The target was a vinculin-binding site-containing domain-containing protein from Euteleostomi.

Target sequence: MFVSSLQLDEGTSPEPEGSFVDYQTTMVKYSKAIAVTAQEMMTKSVTCPEELGCLASQVTTDYSQLALQGRLAAHTAEPEEIGFQIKTGVQELGHGCIFLVQKAGALQITPSDSYTKRELIECARTVTEKVLDCRRGLPSQ

Starting antibody Fv, numbered sequentially along each chain: VH: EVTLKESGPALVKPTQTLTLTCTFSGFSLSDRVVLAGWIRQPPGKALEWLANIILENVKVYNPSLKNRLTISKDTSKNQVVLTMTNMDPVDTATYYCARGDLGPFDVWGQGTMVTVSS VL: DIQMTQSPSSLSASVGDRVTITCLASEDIKNSLAWYQQKPGKAPKLLIYAADKLQSGVPSRFSGSGSGTDYTLTISSLQPEDFATYYCQQYYPTPWTFGGGTKVEIK

Co-folded model of the target and the binder:
């Protein structure tokens, strides 16, 4: 369930203690983890489909952490355009993760369905591309 | 009409490396997600799956042969390549390439016979 | 690894007969099963996928059934062109594995 975690005003949070660079670095860490898991999901859809549920849960967990760090990075970004780019990248990645998790669930129900398997692989490619796009708009680390 | 054609040596000596090329016609390997694979059949025996490739980077090998096999795709030539090291007479077989739509293999090449002997 | 056991290994039948070939998987393969026809000197041809789905262009006298570990290919009315060896294949976990084959001979 990726309910509107893309809305960075989902509640009151403490004033950030860290710097933009700290939040950006942690966000990048989770984005890499998501890309690795998405690539593993492509392979497992062919080699061992029963593992897809665990991998989808891992994507969900890592995205939740990425969204938190992205919110903090967007709040601390200068100039304002960088904060907007971060929000957009997090949102687009979130949509990709939702579709990937949905296809993993569908394939677990009907593992013999080659069409669903192709859709999962396409969703995983999309997630990987959105991770790269999310990083491309960021200042030099 | 999609067709696949295997090419490579008909005779290989023990310990040598076999390189087989599968050329796709009527379909572009860059157009969509498909699975390409290699299967072999020793004379008079059953089929044995060797390897699959999906995209450029999702490669899956039969674990009984994984240290001997390398599969790759060259989209500019519309080809899939299999390399198998340290050939032995027991590897004598007809080698097929095939396409699957991420399920079973729906298009096969005609196969190429590879004999491994001194 | 999942072993696929086909039976019978060979059979003889007359034109018009109903022919049944069975394939037993050593573990549940979740209907990820294909049937192939192979004639001498030729590549295999896909007949059935997902246990019971007929591949495009395959005559309707071919059908597949089963689930779990037990699967069946049926030829409802055998024709002279059905002389071939038939293989099942699982594609659920790797390594993907084939049955030993069933040779069908026409009397």
């Amino acid at each position: 369930m990726f309910v509107s975690s893309l809305q960075l005003d989902e509640g009151t949070s403490p004033e950030p203690e860290g710097s933009f660079v700290d939040y950006q670095t942690t966000m990048v860490k989770y984005s890499k983890a998501i890309a690795v898991t998405a690539q593993e999901m492509m392979t497992k859809s062919v080699t061992c489909p029963e593992e897809l549920g665990c991998l989808a849960s891992q994507v969900t967990t890592d995205y939740s952490q990425l969204a938190l760090q992205g919110r903090l990075a967007a709040h601390t970004a200068e100039p304002e355009e960088i904060g907007f780019q971060i929000k957009t990248g997090v949102q687009e990645l979130g949509h990709g993760c939702i579709f990937l998790v949905q296809k993993a669930g569908a394939l677990q129900i009907t593992p013999s369905d080659s069409y669903t398997k192709r859709e999962l692989i396409e969703c995983a490619r999309t997630v990987t591309e959105k991770v790269l796009d999310c990083r491309r708009g960021l200042p030099s680390q | 009409e999609v067709t696949l054609k295997e090419s490579g040596p008909a005779l290989v000596k023990p310990t040598q490396t076999l390189t087989l090329t599968c050329t796709f016609s009527g379909f572009s390997l860059s157009d969509r997600v498909v699975l390409a694979g290699w299967i072999r059949q020793p004379p008079g025996k059953a089929l044995e799956w060797l390897a699959n490739i999906i995209l450029e980077n999702v490669k899956v090998y039969n674990p009984s042969l994984k240290n001997r096999l390398t599969i790759s795709k060259d989209t500019s030539k519309n080809q899939v390549v299999l390399t198998m090291t340290n050939m032995d007479p027991v590897d004598t077989a007809t080698y097929y390439c095939a396409r699957g739509d991420l399920g079973p293999f729906d298009v096969w090449g005609q196969g190429t016979m590879v004999t491994v002997s001194s | 690894d999942i072993q696929m056991t086909q039976s019978p290994s060979s059979l003889s039948a007359s034109v018009g007969d109903r022919v049944t070939i069975t394939c037993l998987a050593s573990e549940d393969i979740k209907n990820s099963l294909a049937w192939y026809q192979q004639k001498p000197g030729k590549a295999p041809k896909l007949l059935i996928y997902a246990a019971d789905k007929l591949q495009s262009g395959v005559p309707s006298r071919f059908s597949g059934s089963g689930s779990g570990t037990d699967y069946t290919l049926t030829i409802s009315s055998l024709q002279p062109e059905d002389f071939a060896t038939y293989y099942c294949q699982q594609y659920y976990p790797t390594p993907w594995t084939f049955g030993g084959g069933t040779k069908v001979e026409i009397k």

All structures and changes in binding described here were computed, and none was measured in the lab.

Isoleucine in place of heavy-chain Leu55, in CDR-H2, ranked far lower than the starting design, which remained the current lead. Leucine had rested against target Arg125, whereas the variant could not be placed reliably on the target. Since both side chains are hydrophobic and equal in size, branching next to the backbone may have been the difficulty.

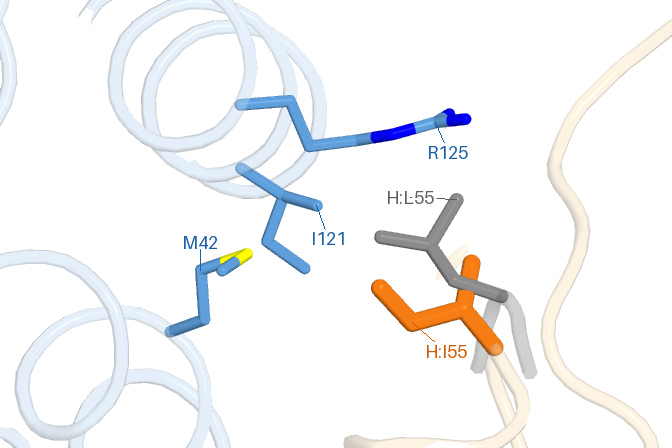
Heavy-chain Leu55 (gray) and its isoleucine replacement (orange), with target Met42, Ile121 and Arg125 (blue). The close-ups each come from a single predicted structure, whose polar contacts are dashed; the text goes by what most predictions agree on, which may be fewer bonds.

Leucine in place of heavy-chain Glu56, also in CDR-H2, ranked higher and became the current lead. Neither residue touched the target consistently. Elsewhere, heavy-chain Arg32 no longer sat near the like charge of target Arg118, while heavy-chain Ile54 and Val58 lost contact with target Ile121 and Met42, respectively. Reduced repulsion may have helped, but any such effect was indirect.

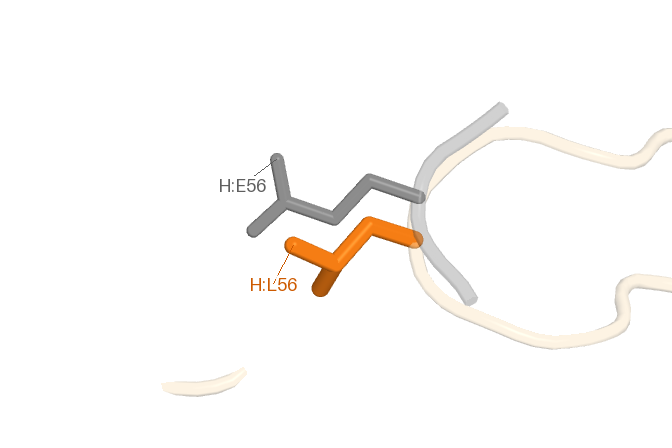
Leucine in place of heavy-chain Glu56, with no target residue near enough to show.

Tryptophan in place of heavy-chain Leu102, in CDR-H3, was predicted to be harmful. Like leucine, it lay against target Lys117, Arg118 and Ile121 and made a backbone hydrogen bond to Lys117. It also reached target Val46, and heavy-chain Leu55 gained target Met42, but heavy-chain Val33 lost target Arg118. The bulky ring may have disturbed the surrounding fit despite the added contacts.

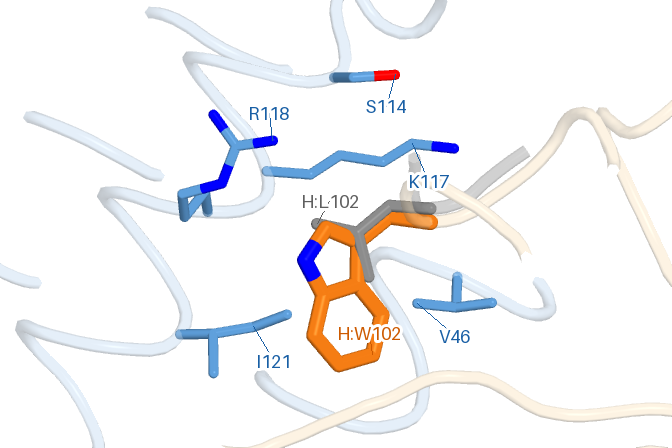
Tryptophan in place of heavy-chain Leu102, with target Val46, Ser114, Lys117, Arg118 and Ile121.

With aspartate in place of light-chain Ser32, in CDR-L1, the design ranked far lower. Serine had sat against target Ser112, and the variant had no dependable binding arrangement. A larger, charged group probably fitted poorly in such close quarters.

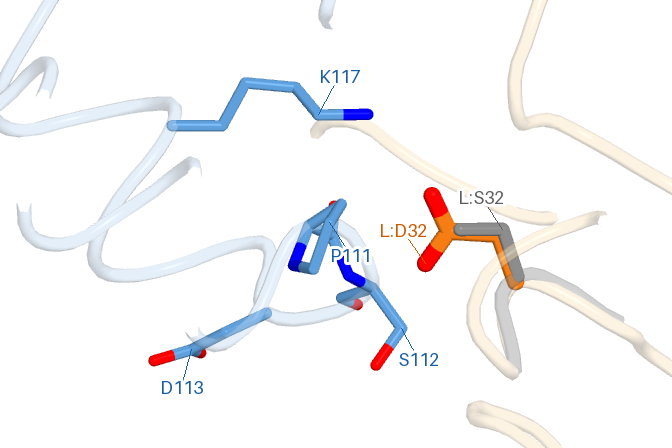
Aspartate in place of light-chain Ser32, overlaid on the earlier pose, with target Pro111, Ser112, Asp113 and Lys117.

Threonine in place of heavy-chain Val33, in CDR-H1, was predicted to be helpful and joined Leu56 in the current lead. Valine had touched target Arg118 and Glu122, while threonine kept only Arg118. However, heavy-chain Arg32 now met target Ile121, and heavy-chain Leu55 met target Met42 and Thr43. Exchanging a methyl for a hydroxyl may have suited this charged helix face, or the benefit may have come from the neighbors' new packing.

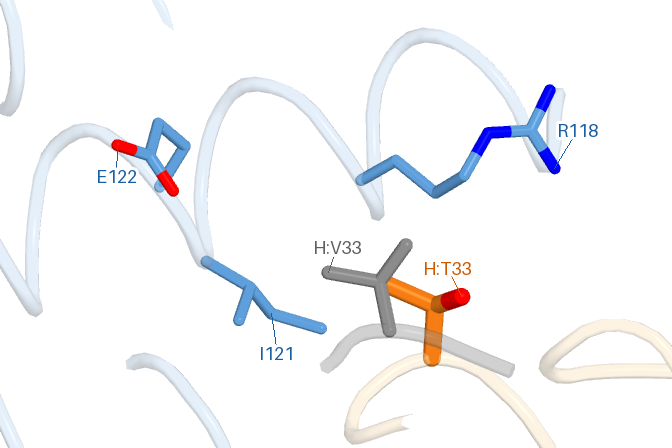
Threonine in place of heavy-chain Val33, with target Arg118, Ile121 and Glu122.

Proline in place of heavy-chain Leu55 ranked far below the current lead. Leucine had spanned target Met42, Thr43 and Ile121, but proline made no lasting contact. Heavy-chain Leu56 picked up target Met42, while heavy-chain Arg32 and Leu102 lost target Ile121 and Val46, respectively. Proline's short, rigid ring probably could not reproduce leucine's fit across the two helices.

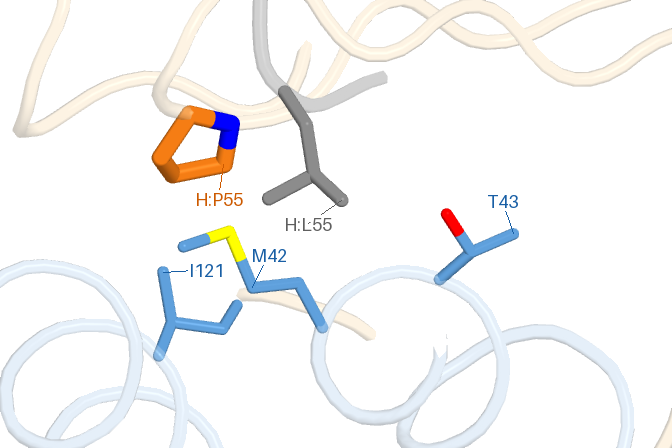
Proline in place of heavy-chain Leu55, with target Met42, Thr43 and Ile121.

Glutamine in place of light-chain Ser32 was predicted to be very harmful. It kept serine's contact with target Ser112 and added packing against Pro111 and a hydrogen bond to Lys117. Meanwhile, heavy-chain Asp101 lost its backbone hydrogen bond to target Ser114, heavy-chain Leu102 lost target Val46, and light-chain Tyr92 lost target Pro111. The longer side chain seemed to gain its contacts at its neighbors' expense.

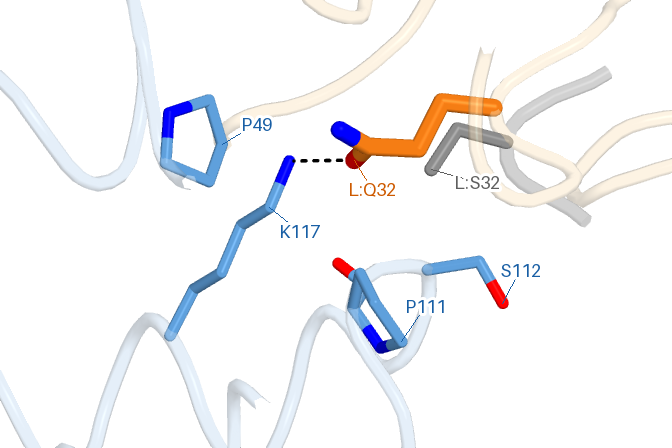
Glutamine in place of light-chain Ser32, with target Pro49, Pro111, Ser112 and Lys117.

The variant with asparagine in place of heavy-chain Leu55 ranked far lower. The antibody was modelled in a different pose, where asparagine only grazed target Ile98, Val101 and Gln102. A polar amide was presumably a poor substitute for leucine on the largely hydrophobic patch of target Met42, Thr43 and Ile121.

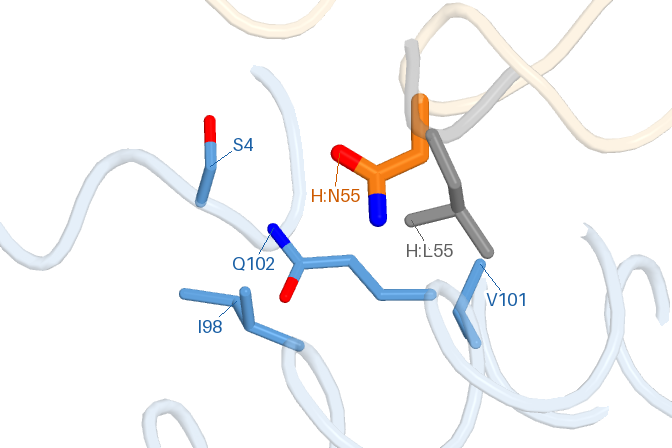
Asparagine in place of heavy-chain Leu55, with the earlier binder overlaid on the new pose beside target Ser4, Ile98, Val101 and Gln102.

Tyrosine in place of heavy-chain Leu102 ranked lower. It preserved the backbone hydrogen bond and the packing along target Lys117, Arg118 and Ile121, but lost Val46. Heavy-chain Leu55 also lost target Met42 and Thr43, and heavy-chain Arg32 lost target Ile121. Gains elsewhere, including a hydrogen bond from light-chain Tyr91 to the backbone of target Ser112, did not compensate. As with tryptophan, an aromatic ring appeared too bulky here.

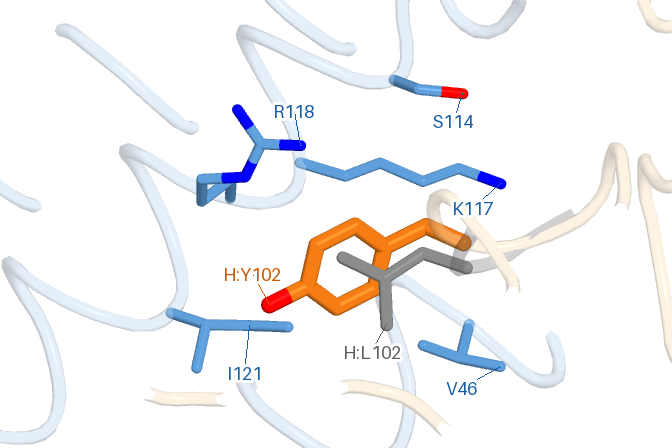
Tyrosine in place of heavy-chain Leu102, with target Val46, Ser114, Lys117, Arg118 and Ile121.

Serine in place of light-chain Thr94, in CDR-L3, was predicted to be harmful. The backbone-to-backbone hydrogen bond with target Thr47 survived, but the packing against that residue disappeared. Serine lacks threonine's methyl group, which suggested that this small nonpolar contact mattered.

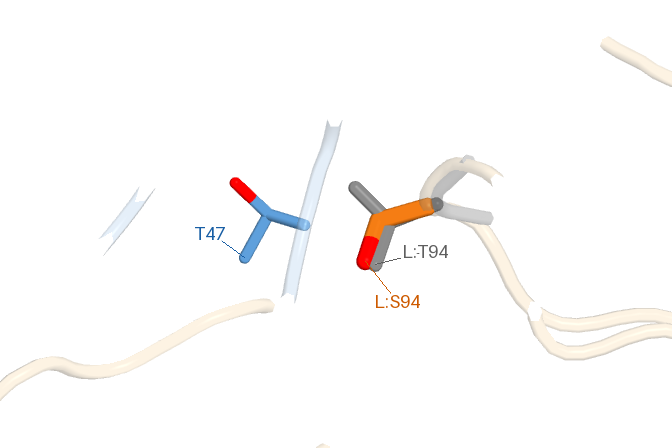
Serine in place of light-chain Thr94, with target Thr47.

With tyrosine in place of heavy-chain Thr33, the design ranked higher and became the current lead. Where threonine had touched only target Arg118, tyrosine lay along Arg118, Ile121 and Glu122 and hydrogen-bonded to Glu122. Heavy-chain Arg32 lost target Ile121, and heavy-chain Leu55 lost target Thr43. A ring covering the helix face, tipped with a polar group, probably outweighed those losses.

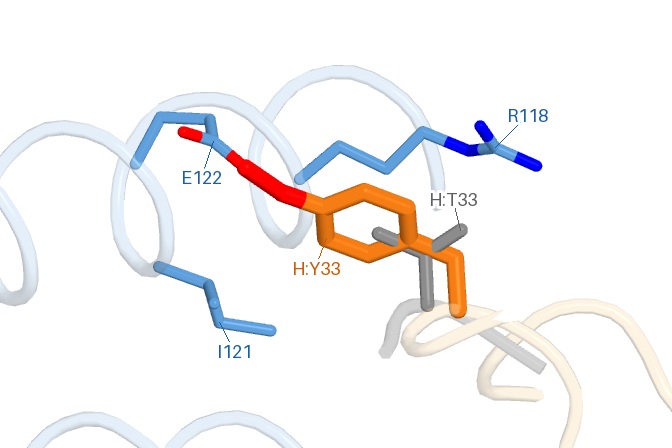
Tyrosine in place of heavy-chain Thr33, with target Arg118, Ile121 and Glu122.

Phenylalanine in place of light-chain Lys30, in CDR-L1, ranked far lower. Lysine had leaned on target Pro111. The variant adopted another pose, with phenylalanine against target Lys29 and backbone hydrogen bonding to target Tyr30 and Gln65. A flexible, charged side chain may have suited the original site better, though the contacts did not explain the move.

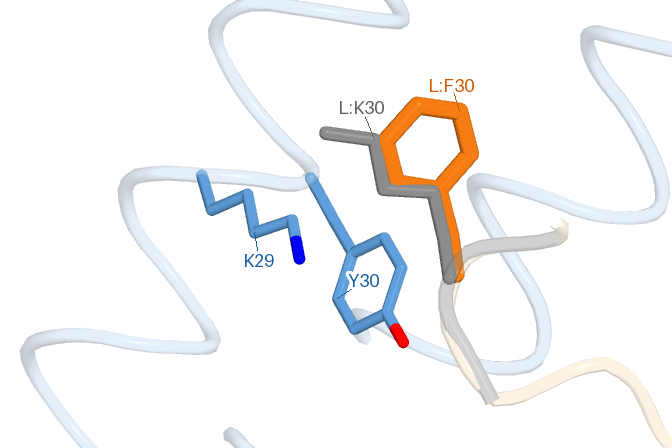
Phenylalanine in place of light-chain Lys30, with the earlier binder overlaid on the new pose beside target Lys29 and Tyr30.

Proline in place of light-chain Thr94 was predicted to be very harmful. Threonine had held target Thr47 through both packing and a backbone hydrogen bond, and no reliable complex emerged without it. Proline restricts the backbone and lacks an amide hydrogen, either of which could have disrupted that pairing.

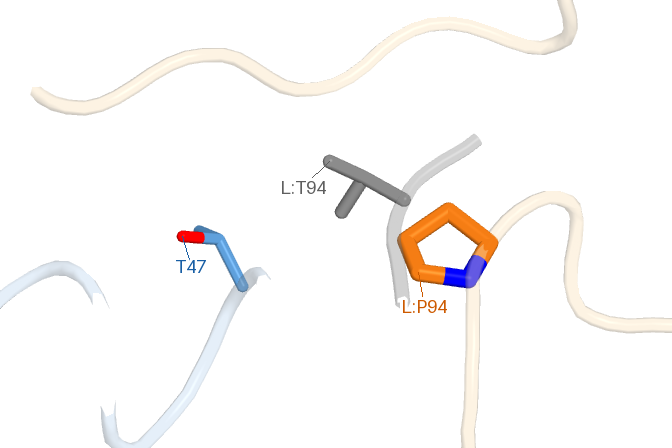
Proline in place of light-chain Thr94, with target Thr47.

Asparagine in place of light-chain Tyr92, in CDR-L3, ranked about level with the current lead and was not kept. It retained tyrosine's contact with target Pro49 but lost Pro111, while light-chain Pro93 gained target Cys48. The ring seemed dispensable, perhaps because the new contact offset its loss.

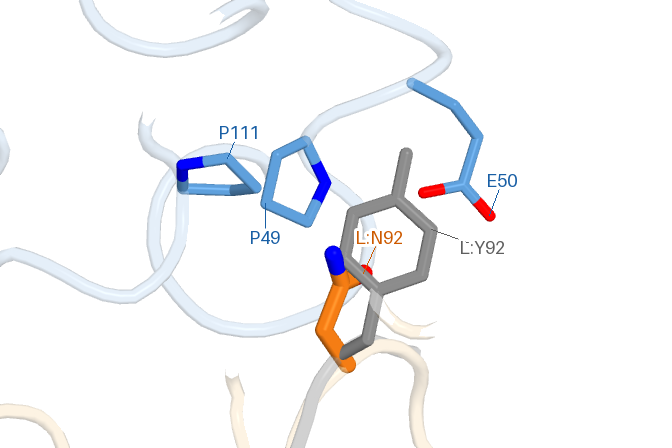
Asparagine in place of light-chain Tyr92, with target Pro49, Glu50 and Pro111.

Lysine in place of light-chain Asn31, in CDR-L1, was predicted to be harmless, but offered no gain and was not carried forward. Both residues merely brushed target Ser112, so the added length and charge probably had little to act on.

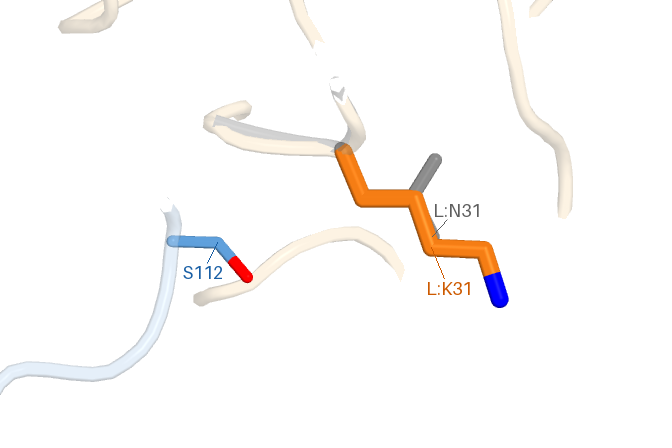
Lysine in place of light-chain Asn31, with target Ser112.

The variant with lysine in place of heavy-chain Asp101, in CDR-H3, ranked far lower. Aspartate had formed a salt bridge with target Arg118 and a backbone hydrogen bond to target Ser114. The mutation left no trustworthy pose, most likely because reversing the charge turned attraction to Arg118 into repulsion.

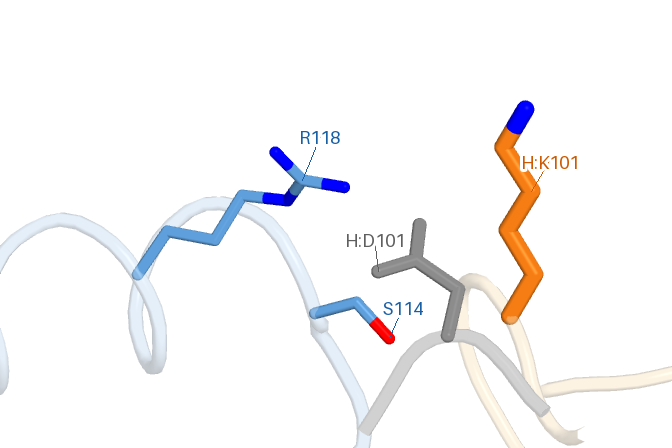
Lysine in place of heavy-chain Asp101, overlaid on the earlier pose, with target Ser114 and Arg118.

Isoleucine in place of light-chain Ser32 was predicted to be very harmful. It touched target Pro111 as well as Ser112, but heavy-chain Asp101 lost its hydrogen bond to target Ser114 and light-chain Tyr92 lost target Pro111, as with glutamine. Charged, polar and hydrophobic replacements had all fared badly, pointing to size as the likely constraint.

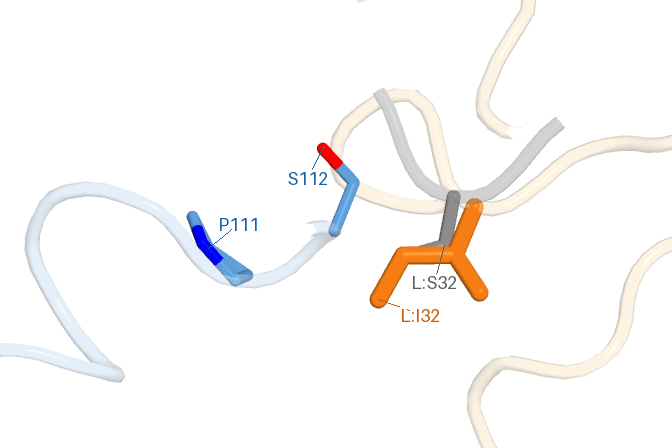
Isoleucine in place of light-chain Ser32, with target Pro111 and Ser112.

The best design overall carried tyrosine in place of heavy-chain Val33 and leucine in place of heavy-chain Glu56, with the light chain unchanged. It ranked far higher than the starting design, and its interface was predicted with confidence.

Final sequence: VH: EVTLKESGPALVKPTQTLTLTCTFSGFSLSDRYVLAGWIRQPPGKALEWLANIILLNVKVYNPSLKNRLTISKDTSKNQVVLTMTNMDPVDTATYYCARGDLGPFDVWGQGTMVTVSS VL: DIQMTQSPSSLSASVGDRVTITCLASEDIKNSLAWYQQKPGKAPKLLIYAADKLQSGVPSRFSGSGSGTDYTLTISSLQPEDFATYYCQQYYPTPWTFGGGTKVEIK

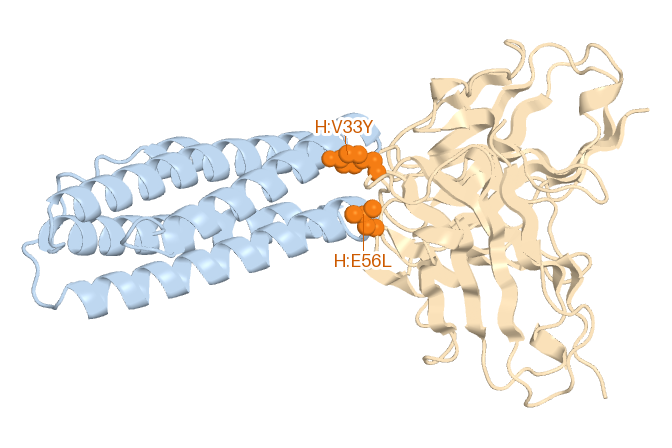
The whole final complex, with the target pale blue, the antibody pale orange, and heavy-chain Tyr33 and Leu56 as orange spheres.

The predictions favored a binder that covered the target helix from Lys117 to Arg125 while reaching Met42 to Thr47 and the loop at Pro111 and Ser112. On the heavy chain, that meant tyrosine at 33 to pack along the helix and hydrogen-bond to target Glu122, aspartate at 101 to pair with target Arg118, and leucines at 55 and 102 for the hydrophobic surface of target Met42, Val46 and Ile121. Leucine was also preferred to glutamate at heavy-chain 56, despite making no steady contact. On the light chain, the predictions favored a small serine at 32, threonine at 94 against target Thr47, and lysine over phenylalanine at 30, while positions 31 and 92 each tolerated the one mutation tried. They argued against aromatic rings at heavy-chain 102, positive charge at heavy-chain 101, altered shape or polarity at heavy-chain 55, extra bulk at light-chain 32, and serine or proline at light-chain 94.